Designing a nanobody against a FeeM-type N-acyl amino acid synthase

Our target was a Lentisphaerota protein containing the catalytic core domain of the N-acyl amino acid synthase FeeM. The site was a surface of loops and helices with a little strand, mixing acidic and hydrophobic side chains.

Target sequence, possibly one domain of the protein: MDFNYMYRFIQTQDISHAGCAYRLRYHVYCDEKKWLDAGGYPEGEEMDAYDGHSVIFLALDPEGNAVGTIRLIVKDDMISLPIGLNFNTGKQHFDNACEISRMAVPRNYRRGNVAIGLMRILFRHVLAHGDELEHVYISVEDRFLLALNLLGFEFIPIGPPAFCCGDVLVPSMLRAAELEPSLQRNNRRFYEWLMEDPHVMAAGKDNLLHVYTRTGDRKLAWKNGGA

Starting nanobody: QVQLQESGGGLVQPGGSLRLSCAASGDISRFPVMGWYRQSPGKQRELVATINRGGATEHVYSVKGRFTISRENAKNAWYLQMNSLKPEDTGVYYCHALFRGRQSSWGQGTQVTVSS

Predicted complex (target, then binder):
């Protein structure tokens, strides 16, 4: 598909933006992937208790249609993070913590750069709040974890893999203070891209995941929309 | 704006049962997410169970098979049936509602004590 569009990436600001995220999550998690039972969401919107403690990002096409979303749960005194509840994380301490979850990119947008653009705006938010967001958690399948680390992140497993959310996932953590140094050390080209304006991206560019993970002979396809 | 009030807590022996109730001042048929949290002594408040508008439920691993969340739209109430109670279930239990605009309402809490 060869489009000459500009995608936009925003943090949700109001109930209309939040609704777009809930409908995208329903479409991907309930209707397409069937990771969640669609019968539990009769209004076609997937929302859970963690949304009240989260920063949510959207990807928009040039016509303003929502084409992707990702969620960052920010731990406060009122919740424990899902990763600590769903995995054996041992002696993990969850102070000043956040958790990446609920990436939803519809099938028609999965071969492009919507997912990596959502990751960019999310990590730029982490960098902007580094004094408050010291530990970034994610639980993902092995191949997605490999893709993140091939981009230059240094996510470290913090417990054994376990079945969760429709797949076997690896609970992992990254220290926010190491985010910039690790990217600068491991993949300076990707770091420089990450530091560009996170709110716009030209559609139809080469698949940036493949571009930035071609260090040496390795190649990883971006298949599932992640998280 | 929406007011929530818990009831049904108390002292119970290990292996016993309690049923918590949350009464809401609004029409719960419109609430996207309703839930129960608990706070054990010296610990953070933690999610226990949720029920959404469509009736789908989620329970944390430590209570699966023992606790059941349910709701009754006609009474504007939801419940937590707690069976096979353990000392580790001791804590203050809070009902919670999350609205589509991501606002929360919390109850004031009810004490559950599981002790010989």
């Amino acid at each position: 598909m060869d489009f000459n569009y500009m995608y936009r990436f925003i943090q949700t600001q109001d109930i209309s933006h939040a609704g777009c995220a809930y409908r995208l999550r329903y479409h991907v998690y309930c209707d397409e992937k069937k990771w969640l039972d669609a019968g539990g969401y009769p209004e076609g919107e997937e929302m859970d208790a963690y949304d009240g403690h989260s920063v949510i990002f959207l990807a928009l096409d040039p016509e303003g249609n929502a084409v992707g979303t990702i969620r960052l749960i920010v731990k406060d005194d009122m919740i424990s993070l899902p990763i600590g509840l769903n995995f054996n994380t041992g002696k993990q301490h969850f102070d000043n913590a956040c958790e990446i979850s609920r990436m939803a990119v519809p099938r028609n947008y999965r071969r492009g750069n919507v997912a990596i653009g959502l990751m960019r705006i999310l990590f730029r938010h982490v960098l902007a709040h580094g004094d408050e967001l010291e530990h970034v958690y994610i639980s993902v399948e092995d191949r997605f974890l490999l893709a993140l680390n091939l981009l230059g992140f240094e996510f470290i497993p913090i417990g054994p893999p376990a079945f969760c959310c429709g797949d076997v996932l690896v609970p992992s953590m990254l220290r926010a203070a190491e985010l910039e140094p690790s990217l600068q050390r491991n993949n300076r080209r990707f770091y420089e891209w990450l530091m560009e304006d996170p709110h716009v991206m030209a559609a139809g560019k080469d698949n940036l995941l493949h571009v930035y993970t071609r260090t040496g002979d390795r190649k990883l396809a971006w298949k599932n929309g992640g998280a | 704006q929406v007011q929530l009030q818990e009831s049904g807590g108390g002292l119970v022996q290990p292996g016993g049962s309690l049923r918590l109730s949350c009464a809401a001042s609004g029409d719960i048929s419109r609430f996207p997410v309703m839930g129960w949290y608990r706070q054990s002594p010296g610990k953070q408040r933690e999610l226990v169970a949720t029920i959404n508008r469509g009736g789908a439920t989620e329970h944390v691993y430590s209570v699966k098979g023992r606790f059941t969340i349910s709701r009754e739209n006609a009474k504007n109430a939801w419940y937590l049936q707690m069976n096979s109670l353990k000392p580790e279930d001791t804590g203050v239990y809070y009902c919670h509602a999350l609205f589509r605009g991501r606002q929360s309402s919390w109850g004031q809490g009810t004490q559950v004590t599981v002790s010989s």

Every structure here was computed, and every binding outcome was inferred from those structures rather than measured. Each candidate was built on the running best. Numbering runs sequentially along each chain, without an antibody scheme.

1. We began with M34L in the binder's CDR1, where methionine had no stable target contact. M34L was predicted to be binding-neutral. Leucine also stayed off the target, which probably explains the tolerance, although binder Leu98 lost contact with target Asp51. The starting design remained the running best.

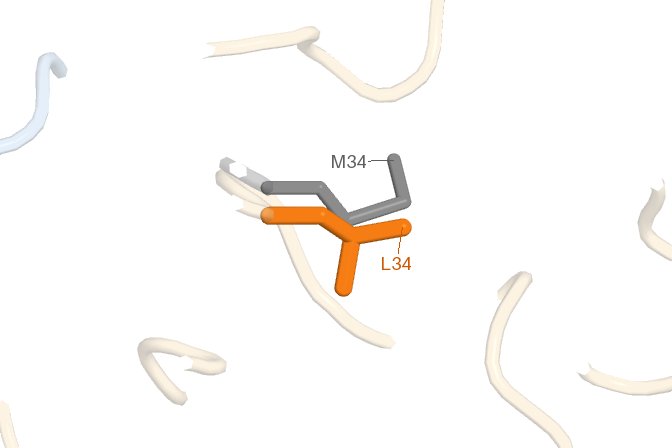
M34L, with no target residue near enough to draw; close-ups show old side chains in gray, new ones in orange and target residues in blue. These views use one predicted model apiece and draw its polar contacts as dashes; some don't hold up in repeat predictions, and the text doesn't count them.

2. This candidate was S29L+M34L+F99T. Neither CDR1 residue, Ser29 or Met34, held a target contact, and Phe99 in CDR3 only grazed target Met47. Introduced into the running best, the set produced a predicted gain in binding and was carried forward. The new residues added no contacts, leaving the gain without a direct explanation. Binder Arg102 acquired a hydrogen bond to the backbone of target Asp51, while binder Leu98 left target Ala49 and Asp51, so CDR3 may have settled differently.

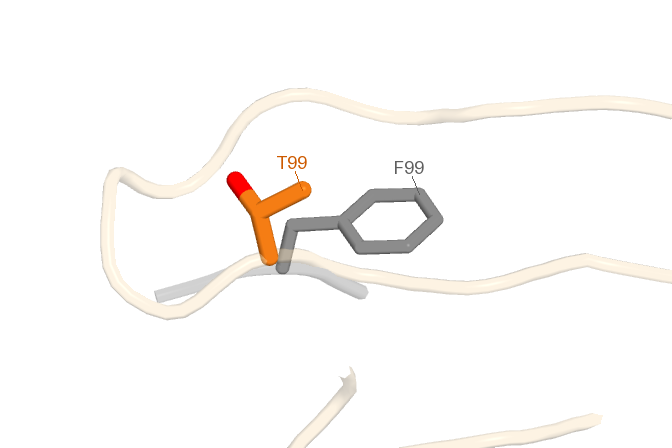
F99T, with no target residue near enough to draw.

3. Next came P32A+S104H. Pro32 in CDR1 rested against target Met47, while Ser104 in CDR3 had no regular partner. This variant gained predicted affinity and became the running best. Ala32 only brushed Met47, but His104 lay against target Gly52 and His53 and hydrogen-bonded to the Gly52 backbone. Elsewhere, binder Tyr37, Ala56 and Leu98 picked up target Ile79, Gly40 and Ala49, respectively. Histidine's longer reach plausibly helped, though neither change was tested alone.

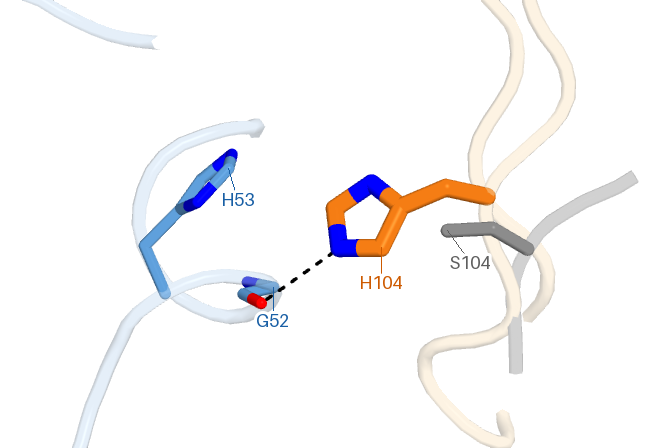
S104H beside target Gly52 and His53.

4. G54A added a methyl group in CDR2, where glycine lightly touched target Gly40 and Pro42. Predicted affinity went down, so glycine stayed. Alanine did sit against Pro42, but the loop may depend on glycine's small size or backbone freedom.

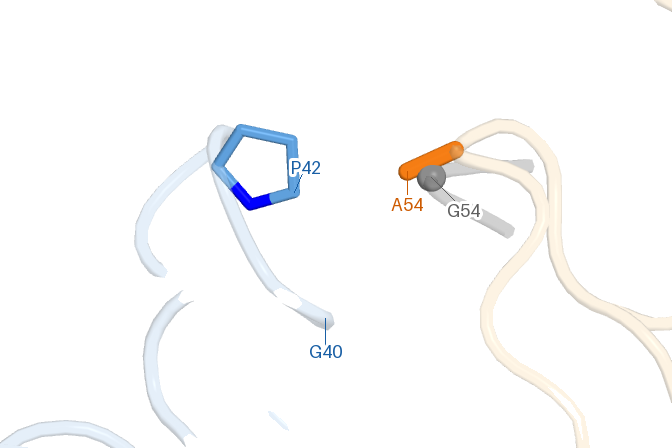
G54A beside target Gly40 and Pro42.

5. R53Y+R100W+R102K replaced three binder arginines. Arg53 in CDR2 formed a salt bridge with target Glu43. In CDR3, Arg100 paired with target Glu45 near the like-charged target Arg23, and Arg102 hydrogen-bonded to the backbone of target Asp51 and Ser54. The computed call: far worse. The candidate could not be placed reliably on the target and was dropped. Removing both salt bridges was a likely cause, though the changes could not be separated.

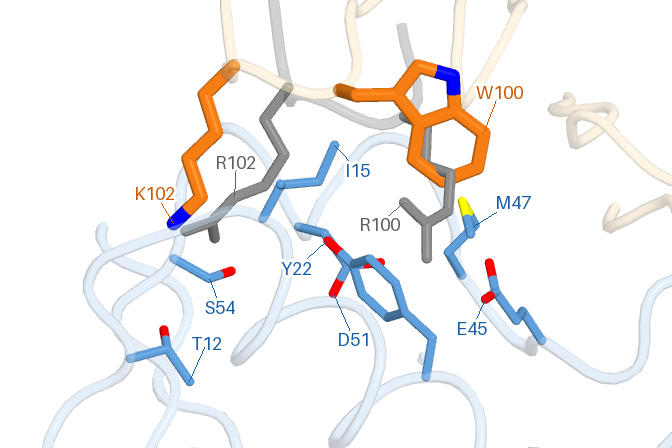
R102K and R100W among target residues including Glu45, Asp51 and Ser54.

6. T50Y+R102L changed Thr50 in CDR2, which skimmed target Ala49, and Arg102, which lay against target Asp51 and bonded to the nearby backbone. The pair was a predicted loss for binding and was set aside. Tyr50 covered target Asp48 and Ala49, and Leu102 still met Asp51. Leucine's side chain cannot donate hydrogen bonds, however, and that may have outweighed the extra packing.

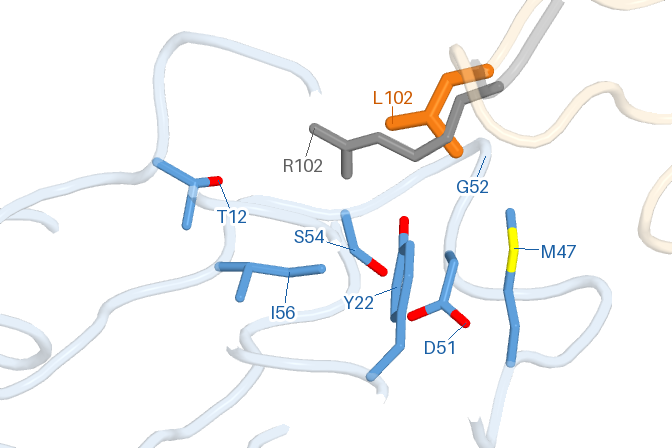
R102L among target residues including Asp51, Gly52 and Ser54.

7. E58D+R100H shortened Glu58 in CDR2, which grazed target Leu36, and replaced the arginine paired with target Glu45. Introduced into the running best, these changes produced a large loss in modelled binding and were not kept. Asp58 had no stable contact, while His100 hydrogen-bonded to Glu45 and touched target Met47. Histidine is mostly neutral, so its bond was probably a poor substitute for the salt bridge, though E58D may have contributed.

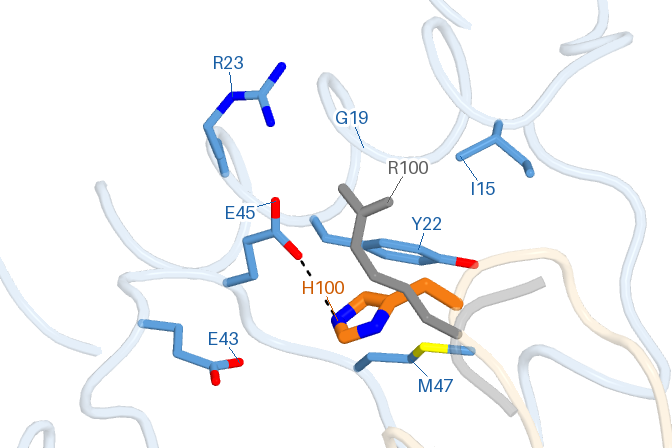
R100H among target residues including Arg23, Glu45 and Met47.

8. N52S changed a CDR2 asparagine that hydrogen-bonded to the backbone of target Gly40. The variant gained predicted affinity and became the running best. Serine preserved that bond and added contact with target Tyr41. Binder Gly54 now made a backbone-to-backbone hydrogen bond with Gly40, while binder Ala56 and Val60 met target Tyr41 and Leu85, respectively. The smaller side chain apparently let CDR2 nestle closer.

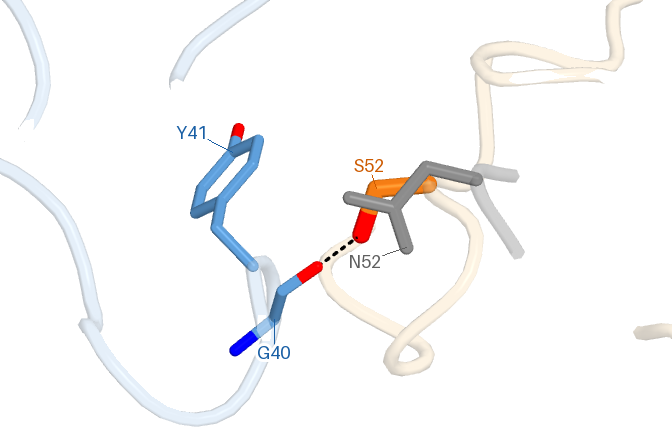
N52S beside target Gly40 and Tyr41.

9. V33H+R100D altered the CDR1 valine lying against target Asp48 and Ala49, along with the arginine bridging to target Glu45. Predicted affinity went down sharply, and the pair was discarded. The model found no dependable arrangement of the complex. Aspartate would be expected to repel Glu45, and histidine may have crowded the space that valine filled.

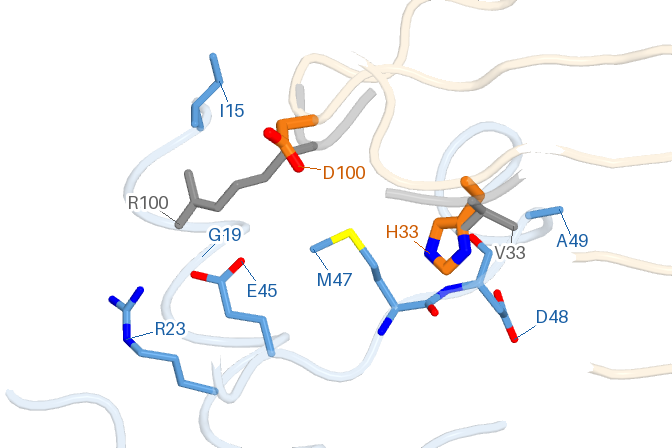
V33H and R100D among target residues including Glu45, Asp48 and Ala49.

10. G54S replaced the CDR2 glycine whose backbone now bonded to target Gly40. The computed call: far worse, so glycine remained. Serine hydrogen-bonded to the Gly40 backbone and touched target Pro42, while binder Val60 lost target Leu85. Those contacts hardly explained so large a drop. Together with the alanine result, it suggested that even a small side chain here strains the loop.

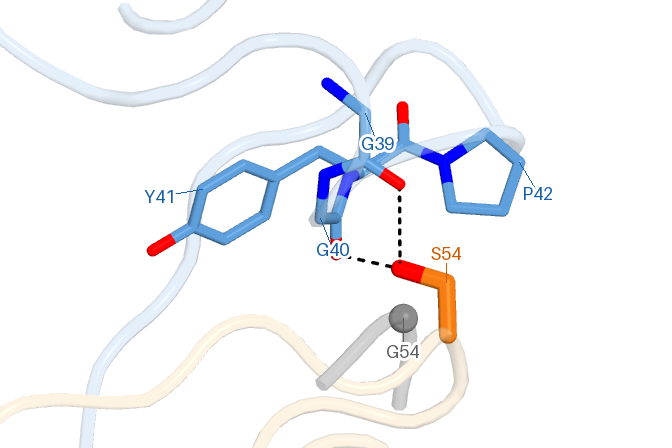
G54S beside target Gly39, Gly40, Tyr41 and Pro42.

11. G101A changed a CDR3 glycine that just reached target Ile15. It was binding-neutral in the prediction, and the running best stood. Alanine made the same glancing contact, suggesting room for a methyl group but little for it to do.

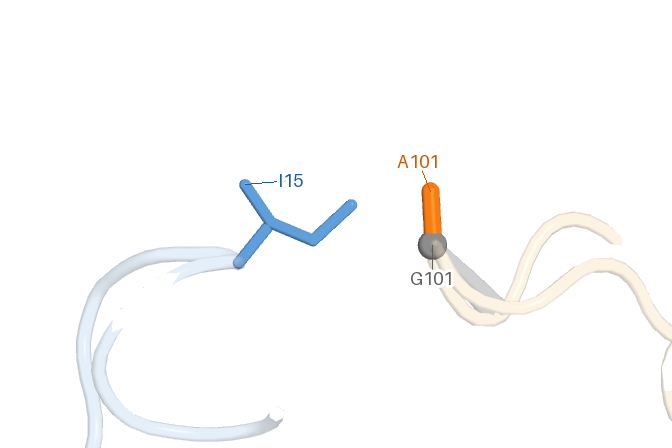
G101A beside target Ile15.

12. S52K+L98I+R102K spanned CDR2 and CDR3. Binder Ser52 engaged target Gly40 and Tyr41, and Leu98 covered target Met47, Ala49 and Gly52. Binder Arg102 lay along target Met47, Asp51 and Gly52 while making its backbone bonds. In the running best, the set produced a large predicted loss in binding and was dropped. No trustworthy placement emerged, leaving the cause uncertain. Lysine may have been too long at position 52, and at 102 it lacked arginine's broad hydrogen-bonding group; isoleucine's branching could also have disturbed the fit.

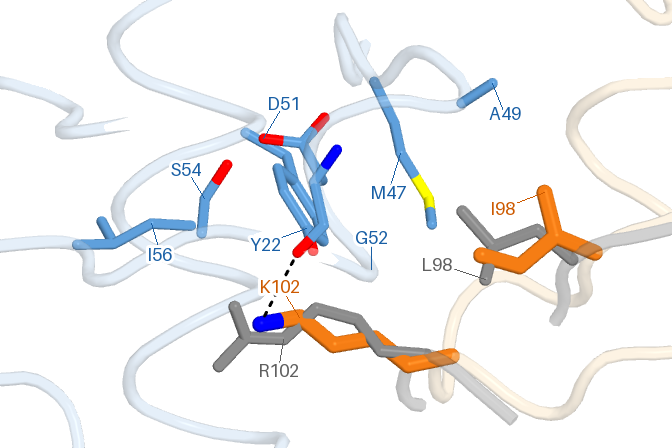
R102K and L98I among target residues including Met47, Ala49 and Asp51.

13. R100K+H104S exchanged the binder's partner for target Glu45 and reverted the histidine resting on target Gly52 and His53. The variant lost predicted affinity and was not retained. Lys100 kept the salt bridge and added contact with target Tyr22, but Ser104 held nothing, and binder Arg102 slipped off target Met47. This supported a role for His104, without excluding a cost from lysine.

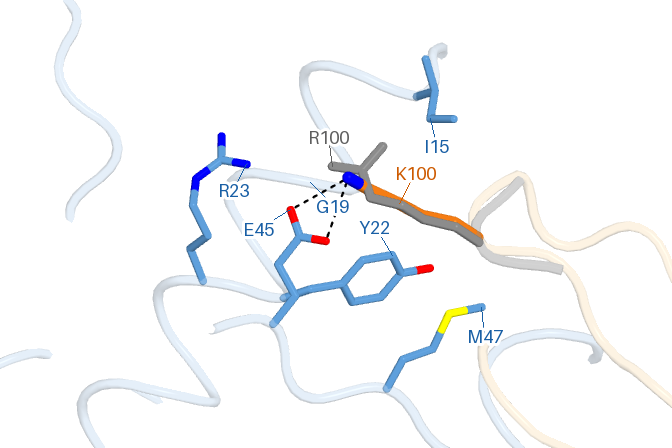
R100K among target residues including Tyr22, Arg23 and Glu45.

14. R100S+R102E replaced both CDR3 arginines, one paired with target Glu45 and the other bonded to the backbone of target Asp51 and Ser54. Predicted affinity went down steeply, so both arginines stayed. Ser100 only brushed the target, and Glu102 hydrogen-bonded to target Tyr22 instead. Losing the original bonds while bringing negative charge to an acidic patch probably accounted for the decline.

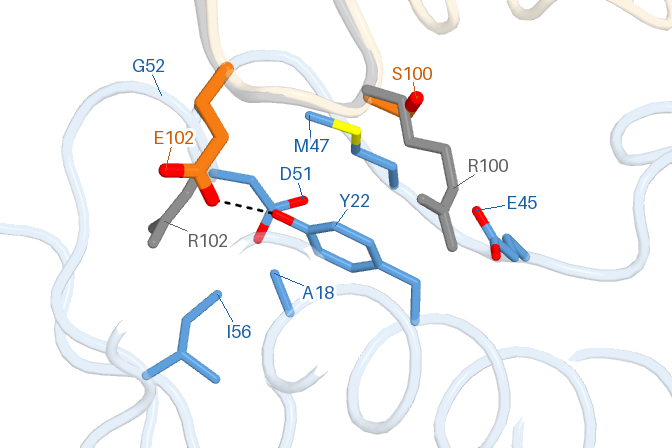
R102E and R100S among target residues including Tyr22, Glu45 and Asp51.

15. S52R+G55N+R100S changed the serine bonded to target Gly40, a CDR2 glycine grazing that same residue, and the arginine paired with target Glu45. The computed call: far worse, leaving the running best unchanged. Arg52 reached target Tyr41, Asp48 and the Met47 backbone but gave up the Gly40 bond. Asn55 found no partner, Ser100 made no salt bridge, and binder Arg102 lost its bond to target Asp51. The new contacts apparently could not offset disruption in both loops.

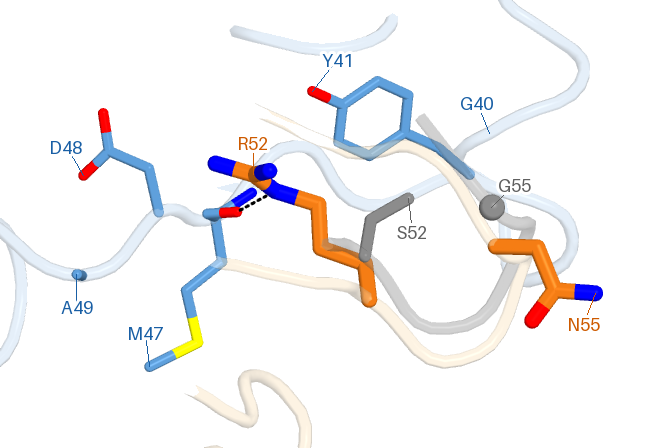
S52R and G55N among target residues including Gly40, Tyr41, Met47 and Asp48.

The overall best was candidate 8, carrying S29L+P32A+M34L+N52S+F99T+S104H. Its interface was confidently modelled, and its predicted binding was far better than the starting design's.

Final sequence: QVQLQESGGGLVQPGGSLRLSCAASGDILRFAVLGWYRQSPGKQRELVATISRGGATEHVYSVKGRFTISRENAKNAWYLQMNSLKPEDTGVYYCHALTRGRQHSWGQGTQVTVSS

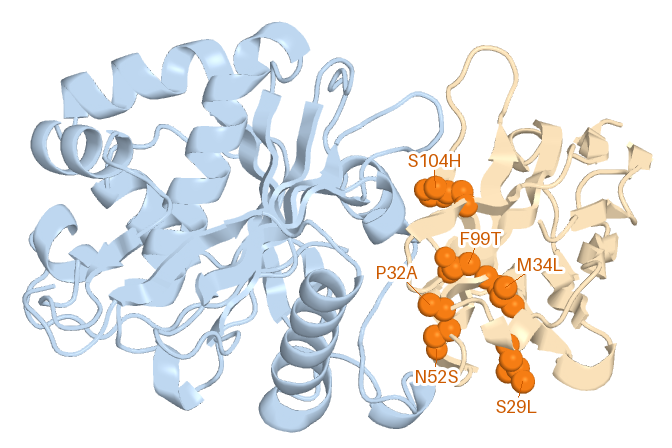
The final complex, with the target pale blue, the binder pale orange and side chains that differ from the start as orange spheres.

So what did this target want? The predictions favored positive charge facing its glutamates, with binder Arg53 at target Glu43 and binder Arg100 at target Glu45. They also favored side chains able to reach and hydrogen-bond to its backbone, namely binder Arg102 and His104. Evidence for these positions came from combined changes. The clearest single-change evidence lay in CDR2, where small, polar Ser52 and flexible Gly54 fitted against the target loop around Gly40.

Hydrophobic packing completed the modelled interface. Binder Ala32, Val33 and Leu98 covered target Met47 through Ala49. Framework Tyr37, Leu47, Val60 and Trp106 met target Ile79, Tyr50, Leu85 and Met78, respectively, although these framework positions were never varied.

On the binder, the predictions argued against adding a side chain at 54. They also disfavored combinations that put long, basic residues at 52, removed the interface arginines, or brought acidic residues to 100 or 102. Extra contacts were no guarantee of better predicted binding when they came at the expense of salt bridges, backbone hydrogen bonds or, probably, loop shape.